# A nanobody against a KTSC domain-containing protein

How can a binder grip a surface where lysines and arginines lie among hydrophobic and aromatic side chains? Charged groups need polar partners or water, while the carbon-rich surfaces beside them favor burial. A nanobody meets this mixture on the helices and loops of our target, a KTSC domain-containing protein.

Target sequence: MDRIRIKSNDLKSVGYDESMQTLEIEFHHGGVYQYFGVPKKIYDGLMKSVLSHGQYHTRYIKNRYRHEKSL

Starting nanobody: QVQLVETGGGLVQAGGSLRLSCAASGNISSMFEVGWYRQAPGKQRELVAAIIYLGRLLYADSVQGRFTISRDNAKNAVYLQMNSLTPEDTAVYFCNALYIPDDGDKKAENYWGQGTQVTVSS

Computed backbone of the complex, before any changes:
Amino acid sequence: MDRIRIKSNDLKSVGYDESMQTLEIEFHHGGVYQYFGVPKKIYDGLMKSVLSHGQYHTRYIKNRYRHEKSL
Amino acid sequence: QVQLVETGGGLVQAGGSLRLSCAASGNISSMFEVGWYRQAPGKQRELVAAIIYLGRLLYADSVQGRFTISRDNAKNAVYLQMNSLTPEDTAVYFCNALYIPDDGDKKAENYWGQGTQVTVSS
Repeated sequence: MDRIRIKSNDLKSVGYDESMQTLEIEFHHGGVYQYFGVPKKIYDGLMKSVLSHGQYHTRYIKNRYRHEKSL
Repeated sequence: QVQLVETGGGLVQAGGSLRLSCAASGNISSMFEVGWYRQAPGKQRELVAAIIYLGRLLYADSVQGRFTISRDNAKNAVYLQMNSLTPEDTAVYFCNALYIPDDGDKKAENYWGQGTQVTVSS
């Protein structure tokens, strides 16, 4: 999945596939995770929110959607 | 532009209850999140409770089981029922609404009320 590099202490890059509703996050500490069943509005919020990307992930994504480590 | 006005704060003894209300000038049903934050003297503002996208509820661990957030879209209002209050709940409580536009070029908009004081005496 194509990812966009972002300016964040915790997150390195983020990608989203709307047709599959799959969010992919690469972390600076290593590891790439896929989150499933993620509405586009959640991805839009990650990219647009006034919260830091790490705070947004913790609040709206982590433990909210089924996920797998891809790498 | 959305304006938020909190009411229902006051002085209450420990173990007591209060119900906070937040009246909104705009349509809260379109918000990504509506909720309550609080700020005690000398502390950072913290999330208390929220209703987020698709109706999911969030609570701070310190209030779970004691506080209940609700919303009335017809009245354009958000409520916080606070039970079993302790002095640690003393703070200014702020209503908050977060709008995330569908337009990819527009930024999120964060609306805050002026706050209402809640004081819990021992």

All structures and outcomes here come from computation, and none has been measured. Residues are numbered sequentially along each chain, without an antibody numbering scheme. Every mutation is in the binder, whose three binding loops are CDR1, CDR2 and CDR3. Each mutant is compared with the parent sequence, meaning the best design up to that point.

## Contacts from the three loops

Q: Do L58Q and G104E together leave predicted binding unchanged?

A: No, predicted binding goes up. In CDR2, Leu58 rests against target Arg59, whereas Gln58 hydrogen-bonds to it, an amide being a natural partner for a guanidinium group. Binder Tyr37 loses its own bond to that arginine. In CDR3, position 104 only grazes target Lys48 before and after, but Asp102 and Ala108 gain backbone hydrogen bonds with that lysine. Neither mutation can take sole credit, and both enter the parent sequence.

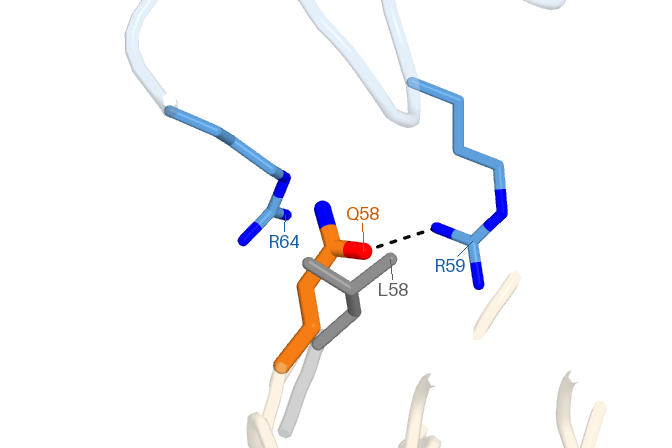
L58Q beside target Arg59 and Arg64, with the old side chain in gray, the new one in orange and target residues in blue. In every panel, a dashed line is a polar contact in that particular model; the text follows the consensus of the predictions, so the two can differ.

Q: Would the A108Y mutant be a stronger or a weaker candidate for binding?

A: Much weaker, the prediction suggests. Ala108 in CDR3 lies against target Ser49 and forms a backbone-to-backbone hydrogen bond with Lys48. The mutant has no reliable docked structure, so we can only infer that this parent accommodates the large ring poorly. Alanine stays.

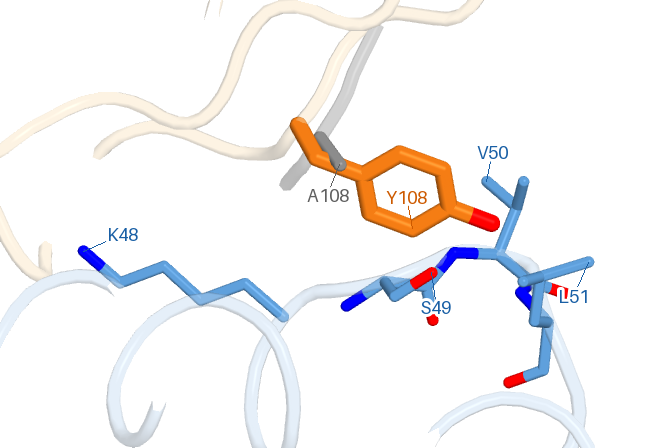
A108Y laid onto the parent's pose, near target Lys48, Ser49, Val50 and Leu51.

Q: Does F32N reduce the binder's predicted affinity?

A: Yes, predicted affinity falls sharply. Phe32 in CDR1 packs against target Lys41, Ile42 and Tyr60, and with asparagine the complex cannot be modelled with confidence. A small polar amide is probably a poor substitute for a ring that covers hydrocarbon surface, including the stem of a lysine. Phe32 is retained.

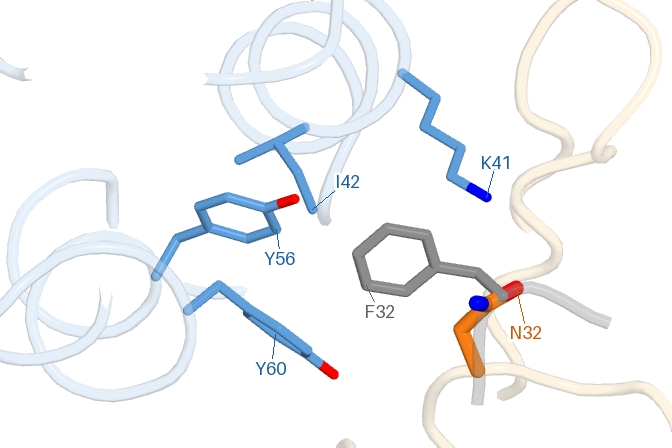
F32N among target Lys41, Ile42, Tyr56 and Tyr60.

## CDR2 and its partners in CDR3

Q: If the binder carried R56W, would its predicted binding get stronger?

A: Yes, it is predicted to get stronger. Arg56 in CDR2 touches target Tyr65, while Trp56 packs against Tyr60 and Arg64. The broad, neutral indole plausibly suits these tyrosine and arginine surfaces, and it removes a positive charge from a positive neighborhood. Binder Tyr37 also regains its hydrogen bond to Arg59, and Tyr53 gains a backbone hydrogen bond with Arg64. R56W joins the parent sequence.

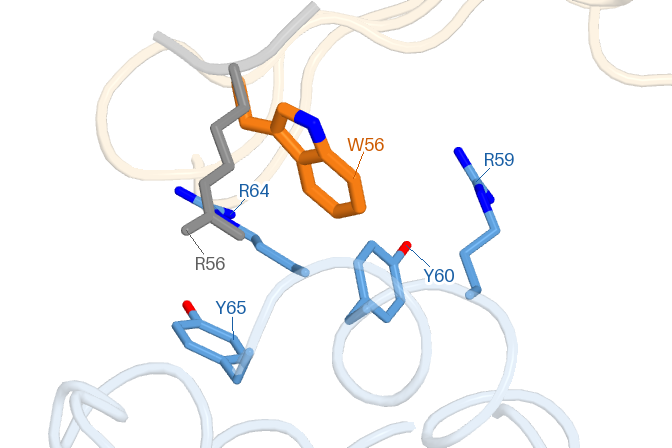
R56W with target Arg59, Tyr60, Arg64 and Tyr65.

Q: Do Q58F and L98I make this a better binder?

A: No, a worse one is predicted. Gln58 hydrogen-bonds to target Arg59, including its backbone, but Phe58 has no polar group to offer and merely brushes Arg64. Binder Trp56 also loses its packing on Tyr60, and Tyr53 its bond to Arg64. Position 98 in CDR3 hardly reaches Tyr60 as either isomer. Losing the amide is the likelier cause, though the pair is not separated. Neither is kept.

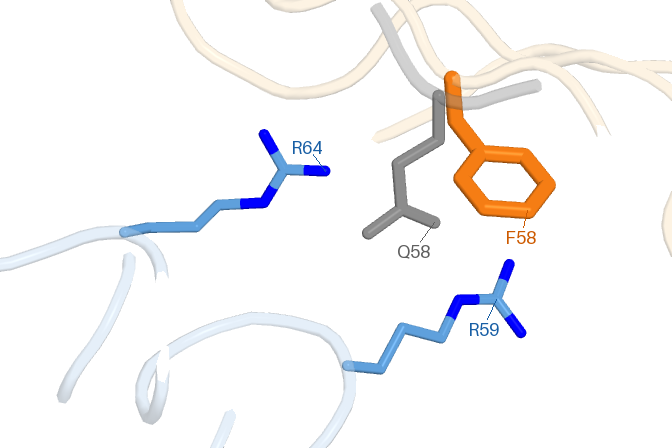
Q58F near target Arg59 and Arg64.

Q: Does Y53Q leave predicted binding unchanged?

A: No, predicted binding goes far down. Tyr53 in CDR2 spreads over target Pro39, Lys41 and Ile42, and no dependable pose emerges with glutamine. Although polar like the tyrosine hydroxyl, glutamine lacks the flat ring that appears to suit this largely nonpolar patch. Tyr53 remains.

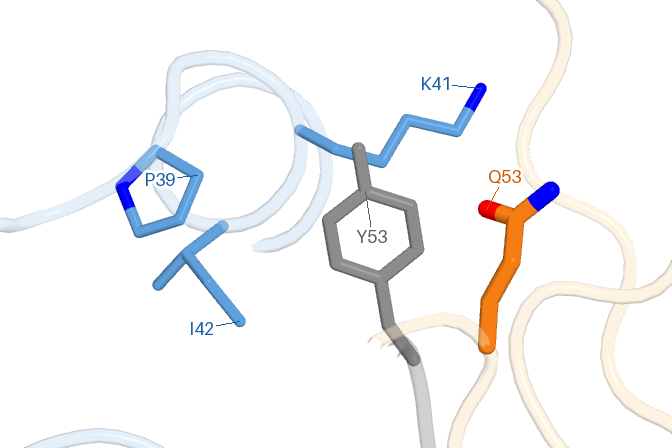
Y53Q facing target Pro39, Lys41 and Ile42.

Q: Would the mutant with W56R and A108P be a stronger or a weaker candidate?

A: Weaker, according to the model, and the binder shifts on the target. Arg56 gives up tryptophan's packing on target Tyr60 and Arg64 and sits against the like charge of Arg59. Pro108, which has no backbone NH, lacks alanine's bond with Lys48 and touches Asp44. Binder Phe32 leaves Ile42 and Tyr60, and Glu33 trades its salt bridge with Arg59 for contact with Ser49. Either mutation could drive the shift, and both are dropped.

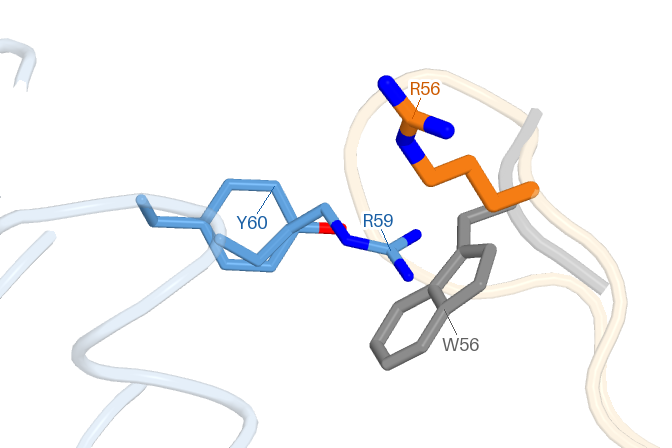
W56R near target Arg59 and Tyr60, with the old binder laid onto the new pose.

Q: Do I100V and K107P reduce predicted affinity?

A: Yes, the predicted loss is large. In CDR3, Ile100 packs on target Lys41, Asp44 and Gly45 and makes a backbone hydrogen bond with Lys41, while Lys107 scarcely meets Lys48. The mutant cannot be placed reliably. Valine may be too short, proline may constrain the loop, or both may matter. The parent sequence stands.

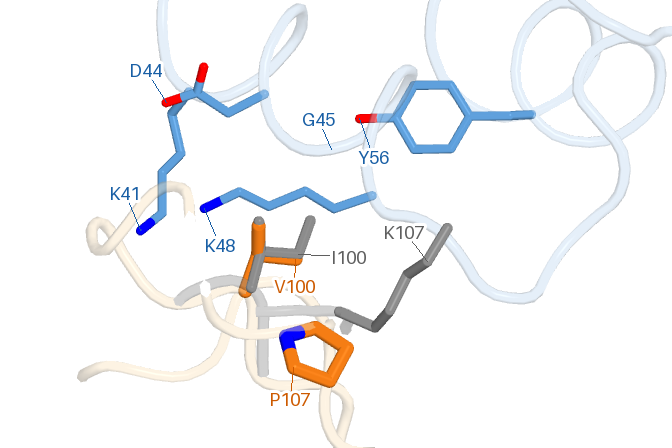
I100V and K107P with target Lys41, Asp44, Gly45, Lys48 and Tyr56.

Q: If the binder carried I52G and Y53V, would its predicted binding get stronger?

A: No, it is predicted to weaken greatly. In CDR2, Ile52 leans on target Tyr60, and Tyr53 covers Pro39, Lys41 and Ile42. Glycine removes one side chain and valine shrinks the other, after which no convincing complex is found. Lost packing is a reasonable explanation, but the blame cannot be divided. Neither mutation is adopted.

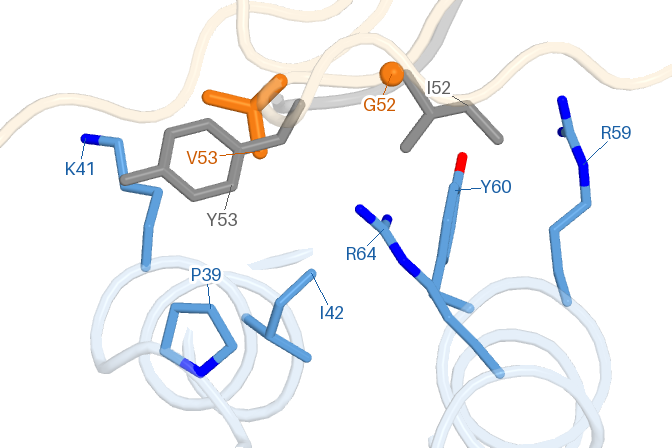
I52G and Y53V laid onto the parent's pose, with target Pro39, Lys41, Ile42 and Tyr60 among the residues drawn.

## The target loop around Val50

Q: Does A108Y make the current parent sequence a better binder?

A: Yes, the prediction says it does. Alanine's backbone bond with target Lys48 gives way to Tyr108 packing on Val50, a nonpolar partner for the ring. Binder Ile100 also reaches Val50, and Lys106 gains a backbone hydrogen bond with Lys48, although some packing on Ile42, Asp44 and Tyr60 is lost.

The parent in which this mutation fared so badly differs only by having Arg56. Perhaps Trp56 steadies the complex enough for CDR3 to adjust, though the contacts do not show how. A108Y is carried forward.

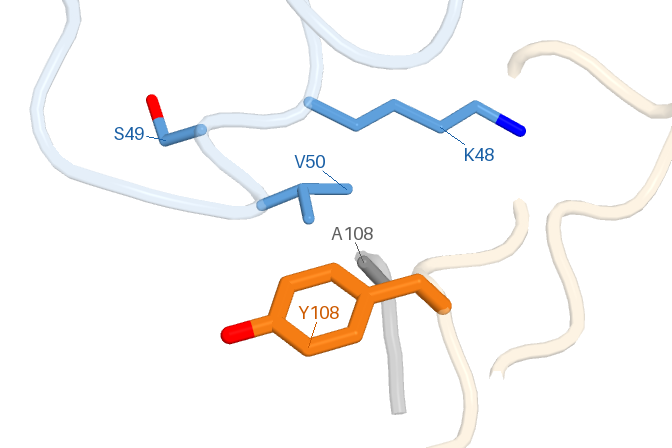
A108Y beside target Lys48, Ser49 and Val50.

Q: Does Y108F leave predicted binding unchanged?

A: No, predicted binding drops steeply, and no trustworthy pose remains. Phenylalanine keeps the ring with which Tyr108 packs on target Val50 and lacks only the hydroxyl. Since that hydroxyl has no evident hydrogen bond to the target, the contacts do not explain the result. Tyrosine stays.

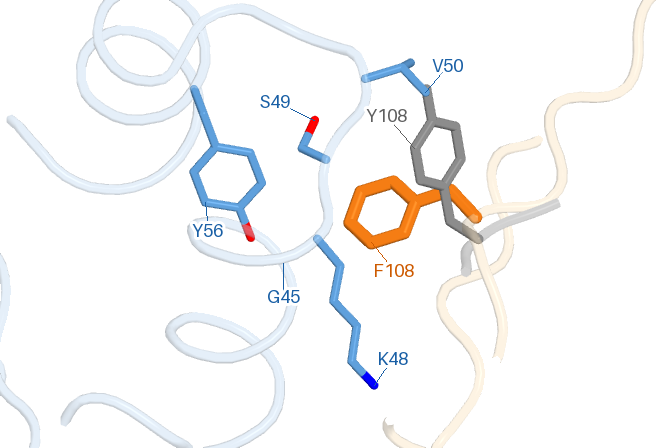
Y108F with target Gly45, Lys48, Ser49, Val50 and Tyr56.

## CDR1 and the target helices

Q: Would the E33T mutant be a stronger or a weaker candidate?

A: Far weaker, as modelled. Glu33 in CDR1 forms a salt bridge with target Arg59 and a hydrogen bond to Tyr60. With threonine, the binder's position becomes uncertain. This shorter, uncharged side chain cannot form the salt bridge and probably falls short of the tyrosine. Glu33 is kept.

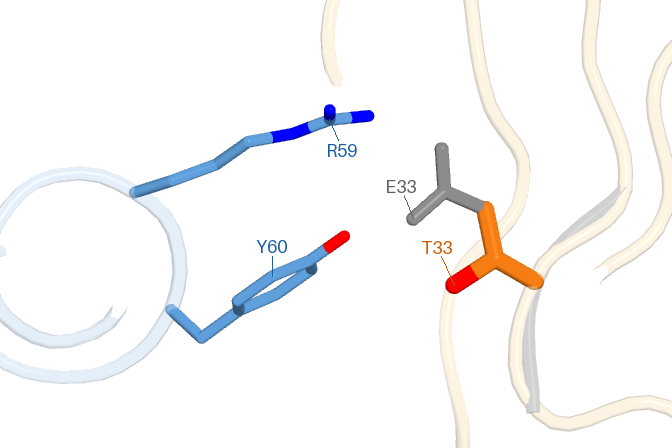
E33T laid onto the parent's pose, opposite target Arg59 and Tyr60.

Q: Does F32D reduce predicted affinity?

A: Yes, predicted affinity decreases greatly. Aspartate might pair with target Lys41, but it replaces a ring that also packs on Ile42 and Tyr60, and the mutant yields no credible complex. Together with F32N, this suggests that the position needs nonpolar bulk more than a polar partner for the lysine. Phe32 again remains.

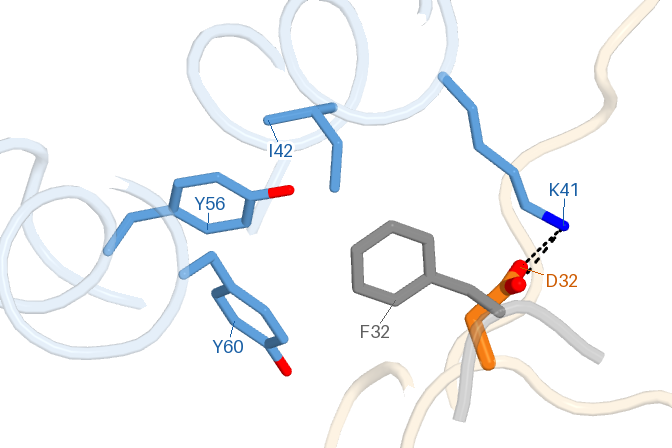
F32D among target Lys41, Ile42, Tyr56 and Tyr60.

## Around CDR2 and CDR3

Q: If the binder carried G55D and E104S, would its predicted binding get stronger?

A: No, it is predicted to weaken instead. Position 55 in CDR2 has no lasting target contact as either residue, and position 104 only skims target Lys48. Elsewhere, binder Ile100 loses Val50 and Lys106 loses its bond with Lys48, while Tyr53 recovers Ile42. Removing an acid near that lysine may unsettle CDR3, but the direct contacts say little. The pair is discarded.

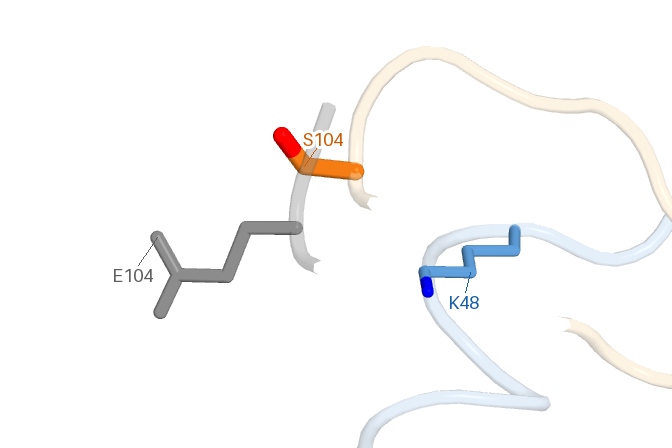
E104S near target Lys48.

Q: Do G55D and Y99D make this a better binder?

A: Yes, a better one is predicted. Neither position 55 nor position 99, in CDR3, touches the target consistently before or after. Binder Lys107 gains a backbone hydrogen bond with target Lys48, and Asp102 no longer sits close to the like-charged Asp44. Added negative charge may suit this basic site, or CDR3 may settle differently. G55D appears in both a loss and a gain, so its own effect is unknown. Both mutations enter the parent sequence.

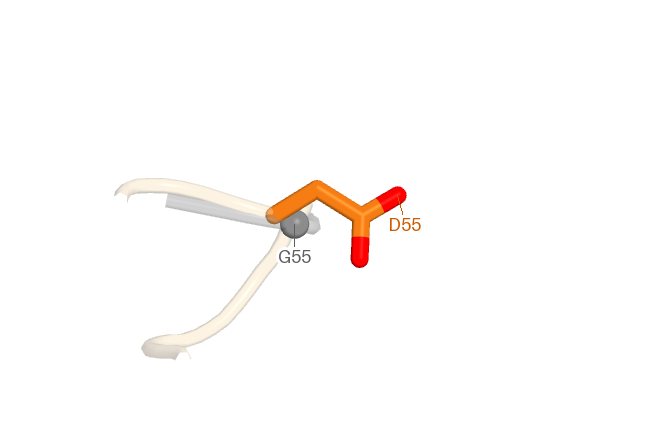
G55D, with no target residue close enough to be drawn.

Q: Does I52L leave predicted binding unchanged?

A: No, predicted binding goes down markedly. Ile52 packs on target Tyr60, whereas the leucine mutant has no well-defined pose. The two side chains are similar in size and hydrophobicity but branch at different carbons, so shape probably matters, either against Tyr60 or within CDR2. Isoleucine stays.

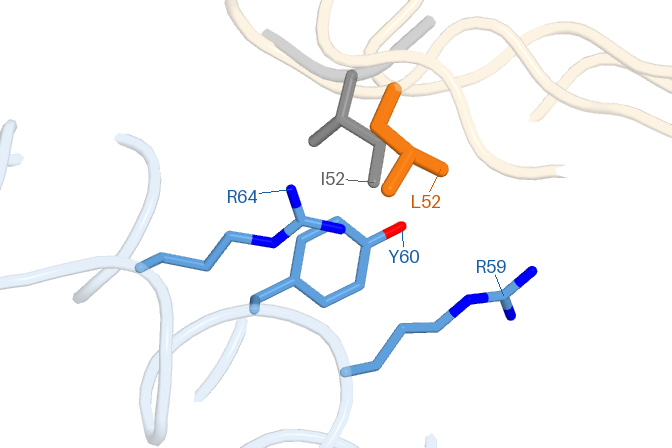
I52L near target Arg59, Tyr60 and Arg64.

Q: Would the mutant with W56R and Y108A be a stronger or a weaker candidate?

A: Much weaker, by prediction. Arg56 still touches target Arg64, but it brings like charges together and lacks tryptophan's packing on Tyr60. Ala108 only brushes Lys48, Ser49 and Val50. Binder Leu98 and Ile100 lose Val50 too, and Lys107 loses its bond with Lys48. This fits the earlier gain from each aromatic residue, though their shares here are unknown. Both reversions are rejected.

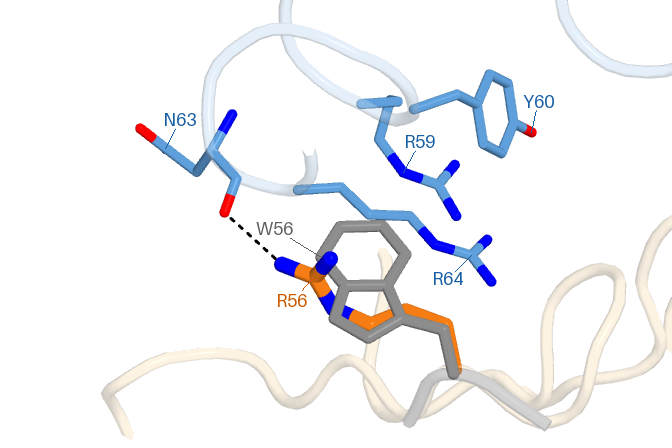
W56R with target Arg59, Tyr60, Asn63 and Arg64.

## What the target wants from a binder

The best design carries G55D, R56W, L58Q, Y99D, G104E and A108Y. It is predicted to bind far better than the starting nanobody, and its interface is modelled with confidence.

Final sequence: QVQLVETGGGLVQAGGSLRLSCAASGNISSMFEVGWYRQAPGKQRELVAAIIYLDWLQYADSVQGRFTISRDNAKNAVYLQMNSLTPEDTAVYFCNALDIPDDEDKKYENYWGQGTQVTVSS

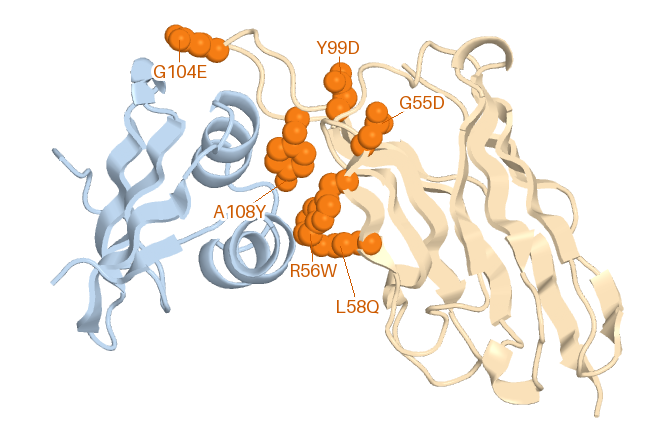
The whole final complex, with the target in pale blue, the binder in pale orange and side chains that differ from the start as orange spheres.

The predictions favor aromatic cover for the target's Pro39, Lys41, Ile42 and Tyr60, supplied by binder Phe32 and Tyr53. They also favor isoleucine at 52 against Tyr60, and tryptophan at 56 against Tyr60 and Arg64. Target Arg59 is best served by polar partners: an acid at binder position 33 and, less certainly, an amide at 58, supported by framework Tyr37.

In CDR3, the favored arrangement gathers Leu98, Ile100 and Tyr108 around target Val50, pairs Asp102 with Lys41 and makes backbone hydrogen bonds with Lys48. The benefit of Tyr108 is seen only with Trp56 present. Acids at 55, 99 and 104 accompany predicted gains, but none is tested alone.

The predictions argue against small or polar replacements for the rings at 32 and 53, against losing the acid at 33 and against arginine at 56. Even the conservative swaps I52L and Y108F are strongly disfavored, so similar chemistry alone does not make a replacement safe.